# Mutating an antibody Fv against a YkgJ family cysteine cluster protein

The target, a YkgJ family cysteine cluster protein from Chroococcus sp. FPU101: MMETWQCAKQCGACCHLDPQERPDLEDYLSHDELEQYLGMVGNDGWCVNFDQLTRQCQIYDSRPRFCCVKPDTFEQMYQISPSEFNEFAIDCCRQQITGVYGENSPEMKRYNQVIKTTR

The starting Fv: VH: EVQLLESGGGLVQPGGSLRLSCAASGFFFKASDMSWVRQAPGKGLEWVSAIKHIKTQTYYADSVKGRFTISRDNSKNTLYLQMNSLRAEDTAVYYCAKEELFLLIIDFWGQGTLVTVSS VL: DIQMTQSPSSLSASVGDRVTITCRASQSKYRSYNWYQQKPGKAPKLLIYAAKKLESGVPSRFSGSGSGTDFTLTISSLQPEDFATYYCQQSYHFILTFGQGTKVEIK

Predicted complex (target, then binder):
Amino acid sequence: MMETWQCAKQCGACCHLDPQERPDLEDYLSHDELEQYLGMVGNDGWCVNFDQLTRQCQIYDSRPRFCCVKPDTFEQMYQISPSEFNEFAIDCCRQQITGVYGENSPEMKRYNQVIKTTR
Amino acid sequence: EVQLLESGGGLVQPGGSLRLSCAASGFFFKASDMSWVRQAPGKGLEWVSAIKHIKTQTYYADSVKGRFTISRDNSKNTLYLQMNSLRAEDTAVYYCAKEELFLLIIDFWGQGTLVTVSS
Amino acid sequence: DIQMTQSPSSLSASVGDRVTITCRASQSKYRSYNWYQQKPGKAPKLLIYAAKKLESGVPSRFSGSGSGTDFTLTISSLQPEDFATYYCQQSYHFILTFGQGTKVEIK
């Protein structure tokens, strides 16, 4: 069955920024980007720009590079070719959802449904 | 399911060379970071080397730097460790290890292959 | 150079006991601590990552806590299958560092 990466509506997993769960930040971010990232981390580990009631990013259209799930961004940050992006991005999202919500969470079930819908 | 199968261990004299292989399956090998970890008889775990999915990025423990070379063949889903100038203290079980992307942890281990360096 | 000090090096306990193992890093710049279990003759397996998160399939009697330089692994009620050696691990700049190990023996 073919799976196609898509952002699940009101997921929010990528906005959980807790540095304890991302020990390799400085390996992928420049010094300036790392400072920006750490400045976005709220007291509870969630991004200060993430509205936890609506599960929406308040700065979605002006997100930093490291918040963008796009083939060209992932090629620049992780040296993953555009042809590899789909599988890589799905793995990243599943890993993040597992860490934030749990492997058997409603969020994981919803994500797996979204990526199996090719429309 | 993830499977890692090491091979190439054996008895070798000091100063000799040996090449370990690890056949991997059940995951997206090309996008995965991989490590070798060794354990001398009756001793604890010692990280040896890592290779990122960006295959030009390799890392080594000081104890093996200059003597060991980690590499990968993504077309064969195989990780390698070339060991040169072997010493008695290199005697150990060598584990192939899959790192979980971005977490710098080892989520799957092979069963190991024994390397014995003695005259 | 960064060092991990794990204590105790070994312990004996009865089934049902609460067991605590500690790990101290020489520096506080690591962001997460991880715990592995290794049974005799077997490869290690991951128990806990990011200080307190249980790996899938790990029983809830295992827990982790701590921050900065001091981290603990707790087994709330020791079971016969928990006879093993436990290792803490942390990372800095792609280098993984393991503690010396704690051998847990069950009577």

Numbering is sequential along each chain, and binder residues are marked VH or VL. Every structure and outcome here was predicted computationally, and none has been tested at the bench.

The site on the target combined an acidic stretch around E21, P23, D24 and D27 with a more hydrophobic patch of Y78, F88 and C92, bordered by E84 and Q95. Initially, VL lay mainly against the acidic stretch, the first two VH loops lay near target Y78 and F88, and CDR-H3 spanned both regions.

## Round 1: VH L101I + VL S32V + VL F94V

Computed binding went up sharply with these mutations. VL S32 had only grazed the target, whereas valine packed against target E21 and P23, plausibly a better match for the nonpolar proline ring. VH I101 stayed on target F88 without the backbone hydrogen bond to Q95, and VL V94 left target D27.

The pose also shifted, giving VH K52 salt bridges to target D24 and D27, so no single mutation can take the credit. This became the working design.

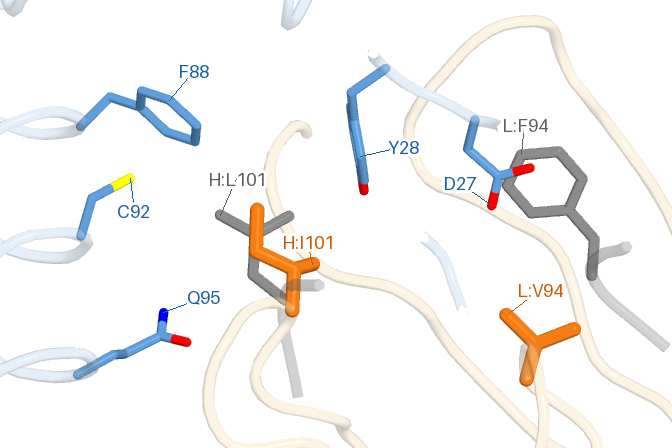
VH L101I and VL F94V near target D27, F88 and Q95, with old side chains gray, new ones orange and target residues blue. Throughout, dashed lines are the polar contacts of just the one model drawn; only those that persist from model to model count as bonds in the text.

## Round 2: VL K29Q + VL R31Y

This pair was computed to be unfavorable. VL R31 had formed salt bridges with target D18 and E21 and hydrogen bonds with Q20, while tyrosine merely brushed Q20. VL Y30 and V32 also came off target P23. VL position 29 was peripheral either way, making the lost arginine the likelier cause.

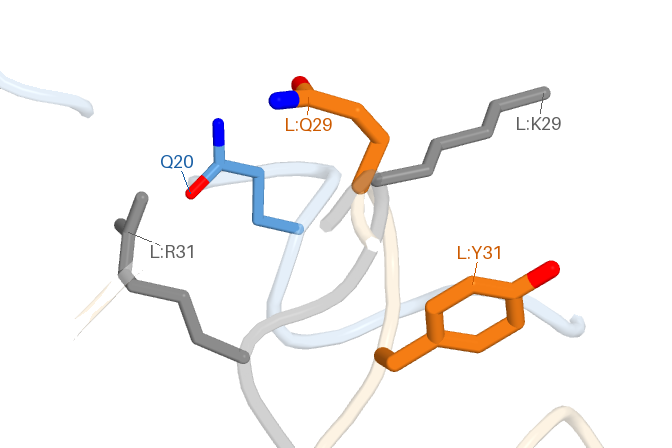
VL R31Y and VL K29Q beside target Q20, with the old binder laid onto the new pose.

## Round 3: VH A31I + VH K52H

Predicted binding was greatly reduced. VH H52 hydrogen-bonded to target D27, but lacked the lysine's salt bridges to D24 and D27 and its hydrogen bond to Y28. A shorter, mostly neutral side chain probably suited this acidic spot poorly. VH I31 added contact with target I80, while VH H53 and I54 lost their packing against target Y78.

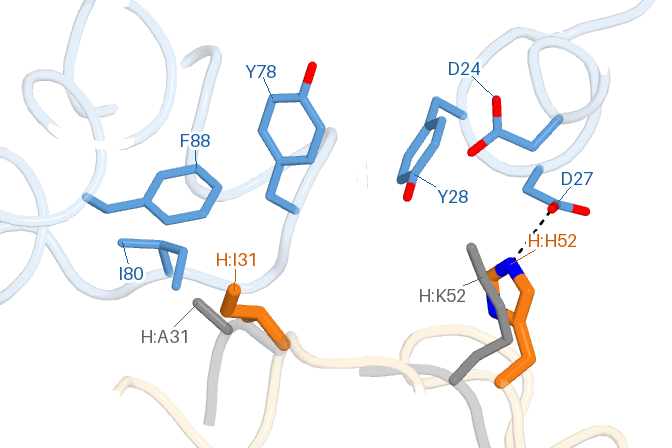
VH K52H and VH A31I with target D24, D27, Y28, I80 and F88.

## Round 4: VH L103H + VL Y49T + VL E55H

These mutations were expected to hurt badly. VH L103 had made a backbone hydrogen bond to target Q95 and, like the framework residue VL Y49, rested against target T98. VH H103 bonded to the backbone of target E21 instead, and VL T49 made no lasting contact. VL H55 removed a negative charge near target E103, but any benefit was apparently outweighed.

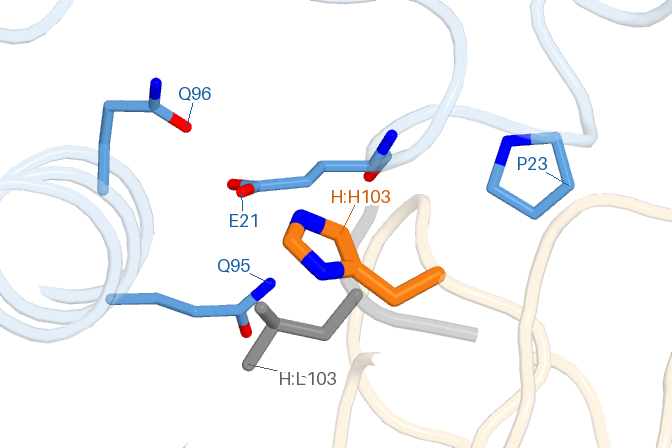
VH L103H near target E21, P23 and Q95, with the old binder laid onto the new pose.

## Round 5: VH A31V + VH I54N

Computed binding went down. VH I54 had packed across target D27, Y28, Y78 and Q79; the polar asparagine kept only Q79, to which it hydrogen-bonded. VH V31 added contact with target E84. The pose shifted, VH K30 swapped its salt bridge from target E84 to E87, and VH K52 lost its bridge to target D24.

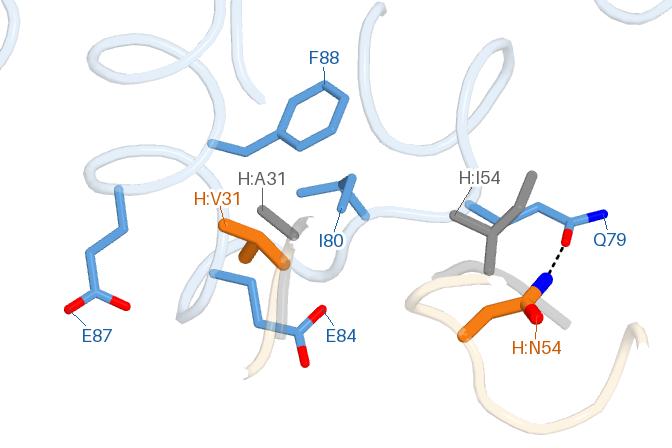
VH I54N and VH A31V near target Q79, E84 and F88, with the old binder laid onto the new pose.

## Round 6: VH Q57E + VH L103F + VL Y49I

The combination was computed to be strongly unfavorable. The complex could not be placed reliably, so there were no new contacts to interpret. Disturbed packing at target T98, or an added acid near target D27, may have contributed.

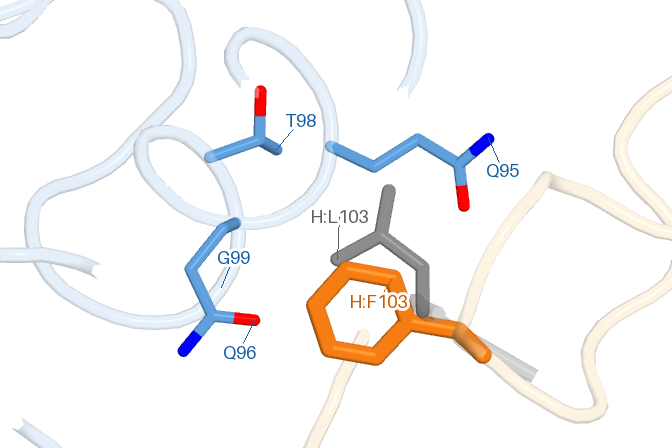
VH L103F near target Q95, T98 and G99, with the variant laid onto the earlier design's pose.

## Round 7: VH F102Y + VL R31T

Predicted binding was severely reduced, and again no dependable pose emerged. VH F102 had sat against target Y78, C92 and Q95, and VL R31 had engaged target D18, Q20 and E21. Both regions of the interface were altered at once, so the effects could not be separated.

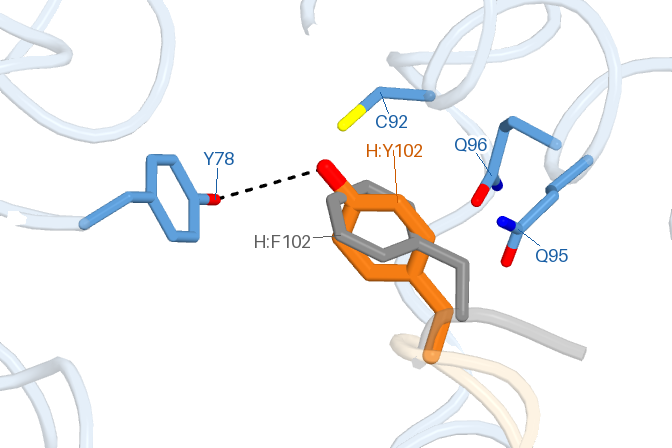
VH F102Y with target Y78, C92, Q95 and Q96.

## Round 8: VH K52R + VH F102Y

Computed binding went down steeply, which the contacts only partly explain. VH R52 preserved the salt bridges to target D24 and D27, though it stopped packing against D27. VH Y102 kept the phenylalanine's contacts, added a hydrogen bond to target Y78 and reached Q96.

However, VH H53 came off target Y78, and VH L103 lost its backbone bond to target Q95. The larger side chains may have displaced their neighbors.

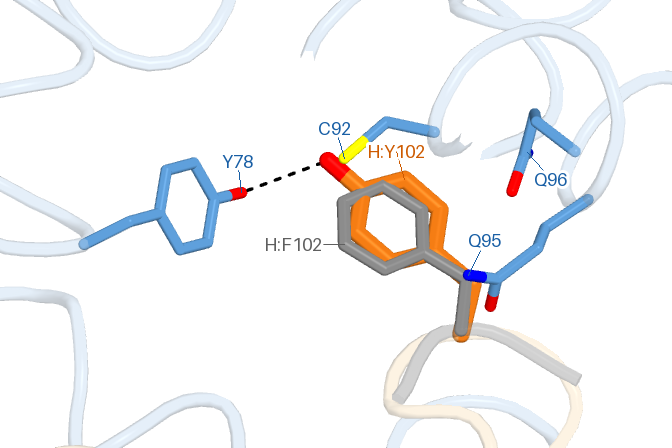
VH F102Y beside target Y78, C92, Q95 and Q96.

## Round 9: VH Q57R + VL V32K

Adding these positive charges was expected to hurt. VH R57 gained a salt bridge to target D27, and VL K32 bonded to the backbone of target E21 but gave up P23. Meanwhile VL R31 lost its bridge to target E21 and its backbone bond to Q20, and VH L103 lost its bond to target Q95. The new polar contacts seemed to come at the expense of established ones.

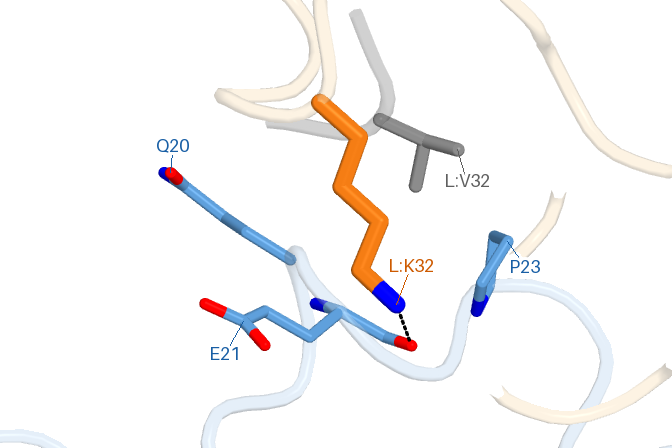
VL V32K with target Q20, E21 and P23.

## Round 10: VH F102L + VL R31H

Predicted binding was essentially unchanged, and the working design stayed as it was. VH L102 left target Y78 but kept C92 and Q95, and its backbone gained a hydrogen bond to target R22. VL H31 lost the salt bridges yet preserved the hydrogen bonds and packing with target Q20. That suggests Q20 mattered more than charge here, although the mutations could have offset each other.

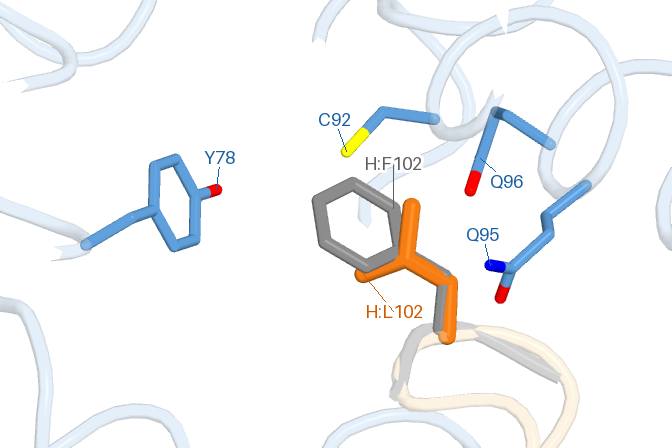
VH F102L with target Y78, C92 and Q95.

## Round 11: VH F28Y + VL R31P

This pair was computed to be highly unfavorable. VH F28 had covered target I80, E84, E87 and F88, whereas tyrosine kept only F88. VL P31 lost the salt bridges and scarcely reached target Q20, consistent with proline having no hydrogen bond donor and constraining the loop. VH L103 also lost its bond to target Q95.

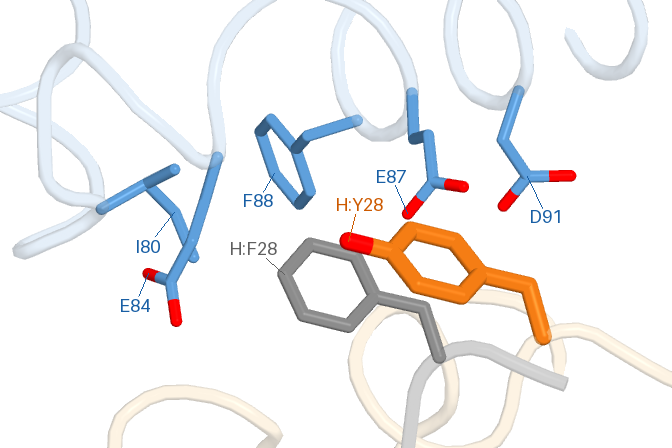
VH F28Y with target I80, E84, E87 and F88.

## Round 12: VH F28L + VH L104F

Predicted binding was improved, and both mutations entered the working design. VH L104 had contacted only target P23, while phenylalanine spread across R22, P23 and D24. VH L28 covered less than before, retaining target E84 and F88. The broader ring at VH 104 is the more obvious explanation, though it was not tested alone.

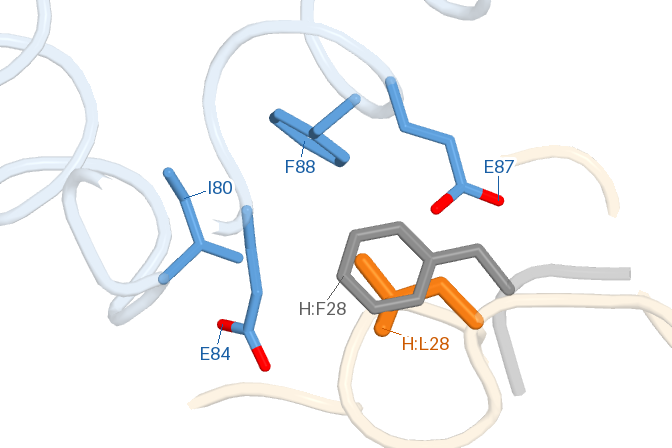
VH F28L with target I80, E84, E87 and F88.

## Round 13: VH F102W + VH F104P + VL V32P

A large drop in computed binding followed. Neither proline held a steady contact, and VL Y30 also came off target P23, stripping away the packing around that residue. VH W102 kept the earlier contacts and added target R22, but this and new hydrogen bonds elsewhere evidently did not compensate.

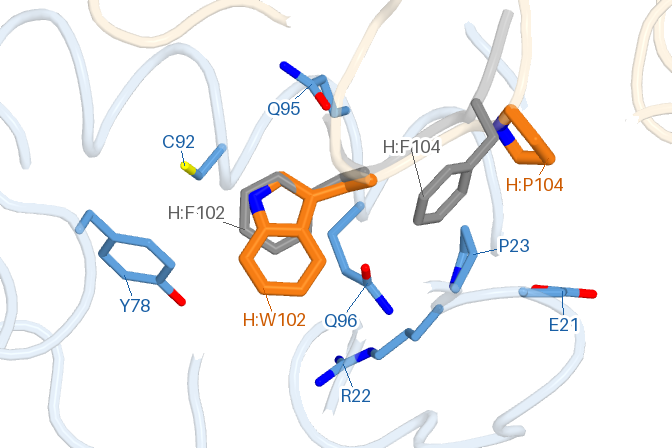
VH F102W and VH F104P with target R22, P23, Y78, C92 and Q95.

## Round 14: VL Y30W + VL E55D

These conservative swaps were computed to be about neutral and were not kept. VL W30 lay against target Q20 and P23 just as tyrosine had, and VL D55 still left a negative charge near target E103.

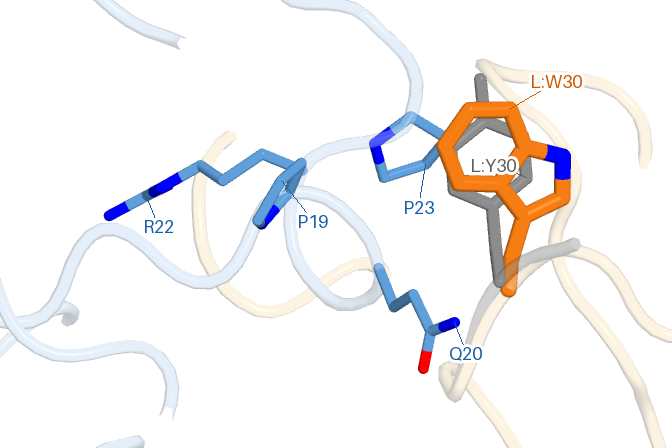
VL Y30W with target P19, Q20, R22 and P23.

## Round 15: VH A31G + VL S91N

The pair was expected to help, and it joined the working design. Direct contacts do not explain why: VH G31 only skimmed target F88, where alanine had packed, and VL position 91 remained marginal to target P23.

The gains appeared elsewhere. VH K30 reached target I80, VH K52 packed against target Y28, and VH H53 bonded to the backbone of target Y78. Glycine may have let these loops settle closer, which would fit the poorer results of the variants with valine or isoleucine there.

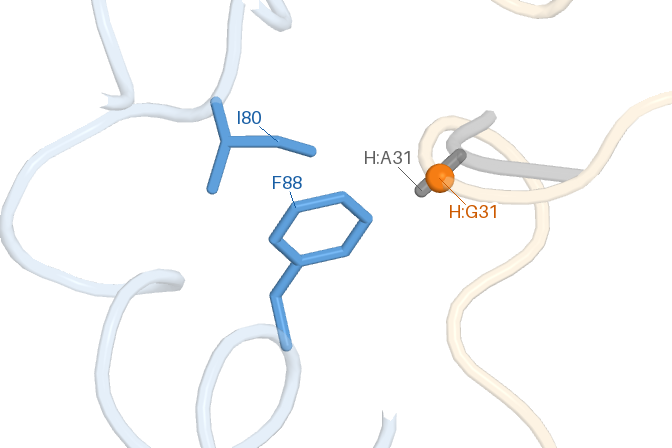
VH A31G with target I80 and F88.

## Round 16: VH L103Y + VL Y30R

Predicted binding was reduced. VL R30 gained a salt bridge to target E26 and hydrogen bonds to Q20, R22 and P23, but VL R31 lost its bridge to target D18. VH Y103 moved onto target E21 and G99, giving up Q95 and T98, and VH F102 left target Y78. As in round 4, replacing this leucine seemed to loosen the hold of CDR-H3 around target Q95.

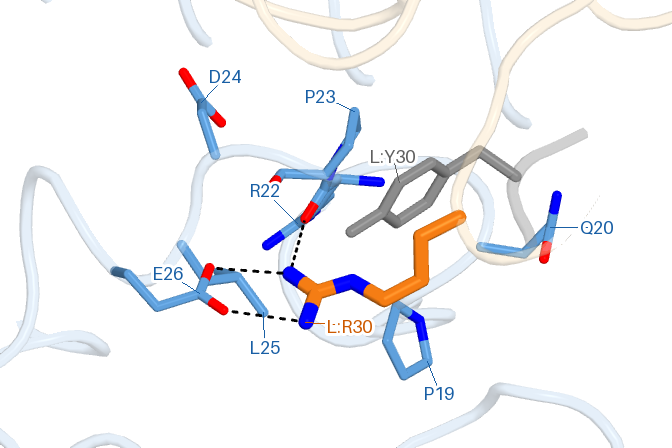
VL Y30R with target Q20, R22, P23 and E26.

## The resulting design

The best design came from round 15, with predicted binding far above the start and a confidently modelled interface. It carried VH F28L + A31G + L101I + L104F and VL S32V + S91N + F94V.

Its sequence: VH: EVQLLESGGGLVQPGGSLRLSCAASGFLFKGSDMSWVRQAPGKGLEWVSAIKHIKTQTYYADSVKGRFTISRDNSKNTLYLQMNSLRAEDTAVYYCAKEEIFLFIIDFWGQGTLVTVSS VL: DIQMTQSPSSLSASVGDRVTITCRASQSKYRVYNWYQQKPGKAPKLLIYAAKKLESGVPSRFSGSGSGTDFTLTISSLQPEDFATYYCQQNYHVILTFGQGTKVEIK

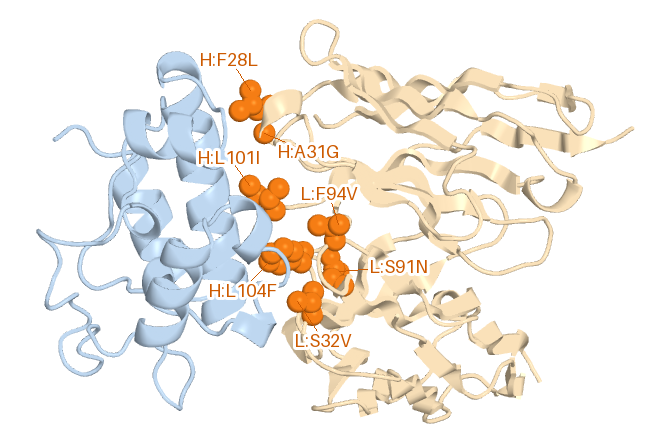
The whole final complex, with the target pale blue, the binder pale orange and side chains that differ from the start as orange spheres.

## What this target wants from a binder

Mutations always came in groups, so preferences at single positions are inferences. The predictions favor a hydrophobic CDR-H3 tip whose backbone hydrogen-bonds to target Q95: isoleucine at VH 101 against target F88, phenylalanine or perhaps leucine at VH 102 against target C92, and leucine at VH 103 against target T98. Around target P23 they favor nonpolar cover from VH F104, VL V32 and an aromatic residue at VL 30.

On the polar side, they favor lysine at VH 52 for target D24 and D27, and arginine or possibly histidine at VL 31 to hold target Q20. Near target F88 they lean toward glycine at VH 31 and leucine at VH 28, with a hydrophobic VH 54 against target Y28 and Q79.

They disfavor prolines in the contact loops, tyrosine at VH 102, aromatic rings at VH 103, and extra positive charges that disturb existing contacts, even on a surface this acidic.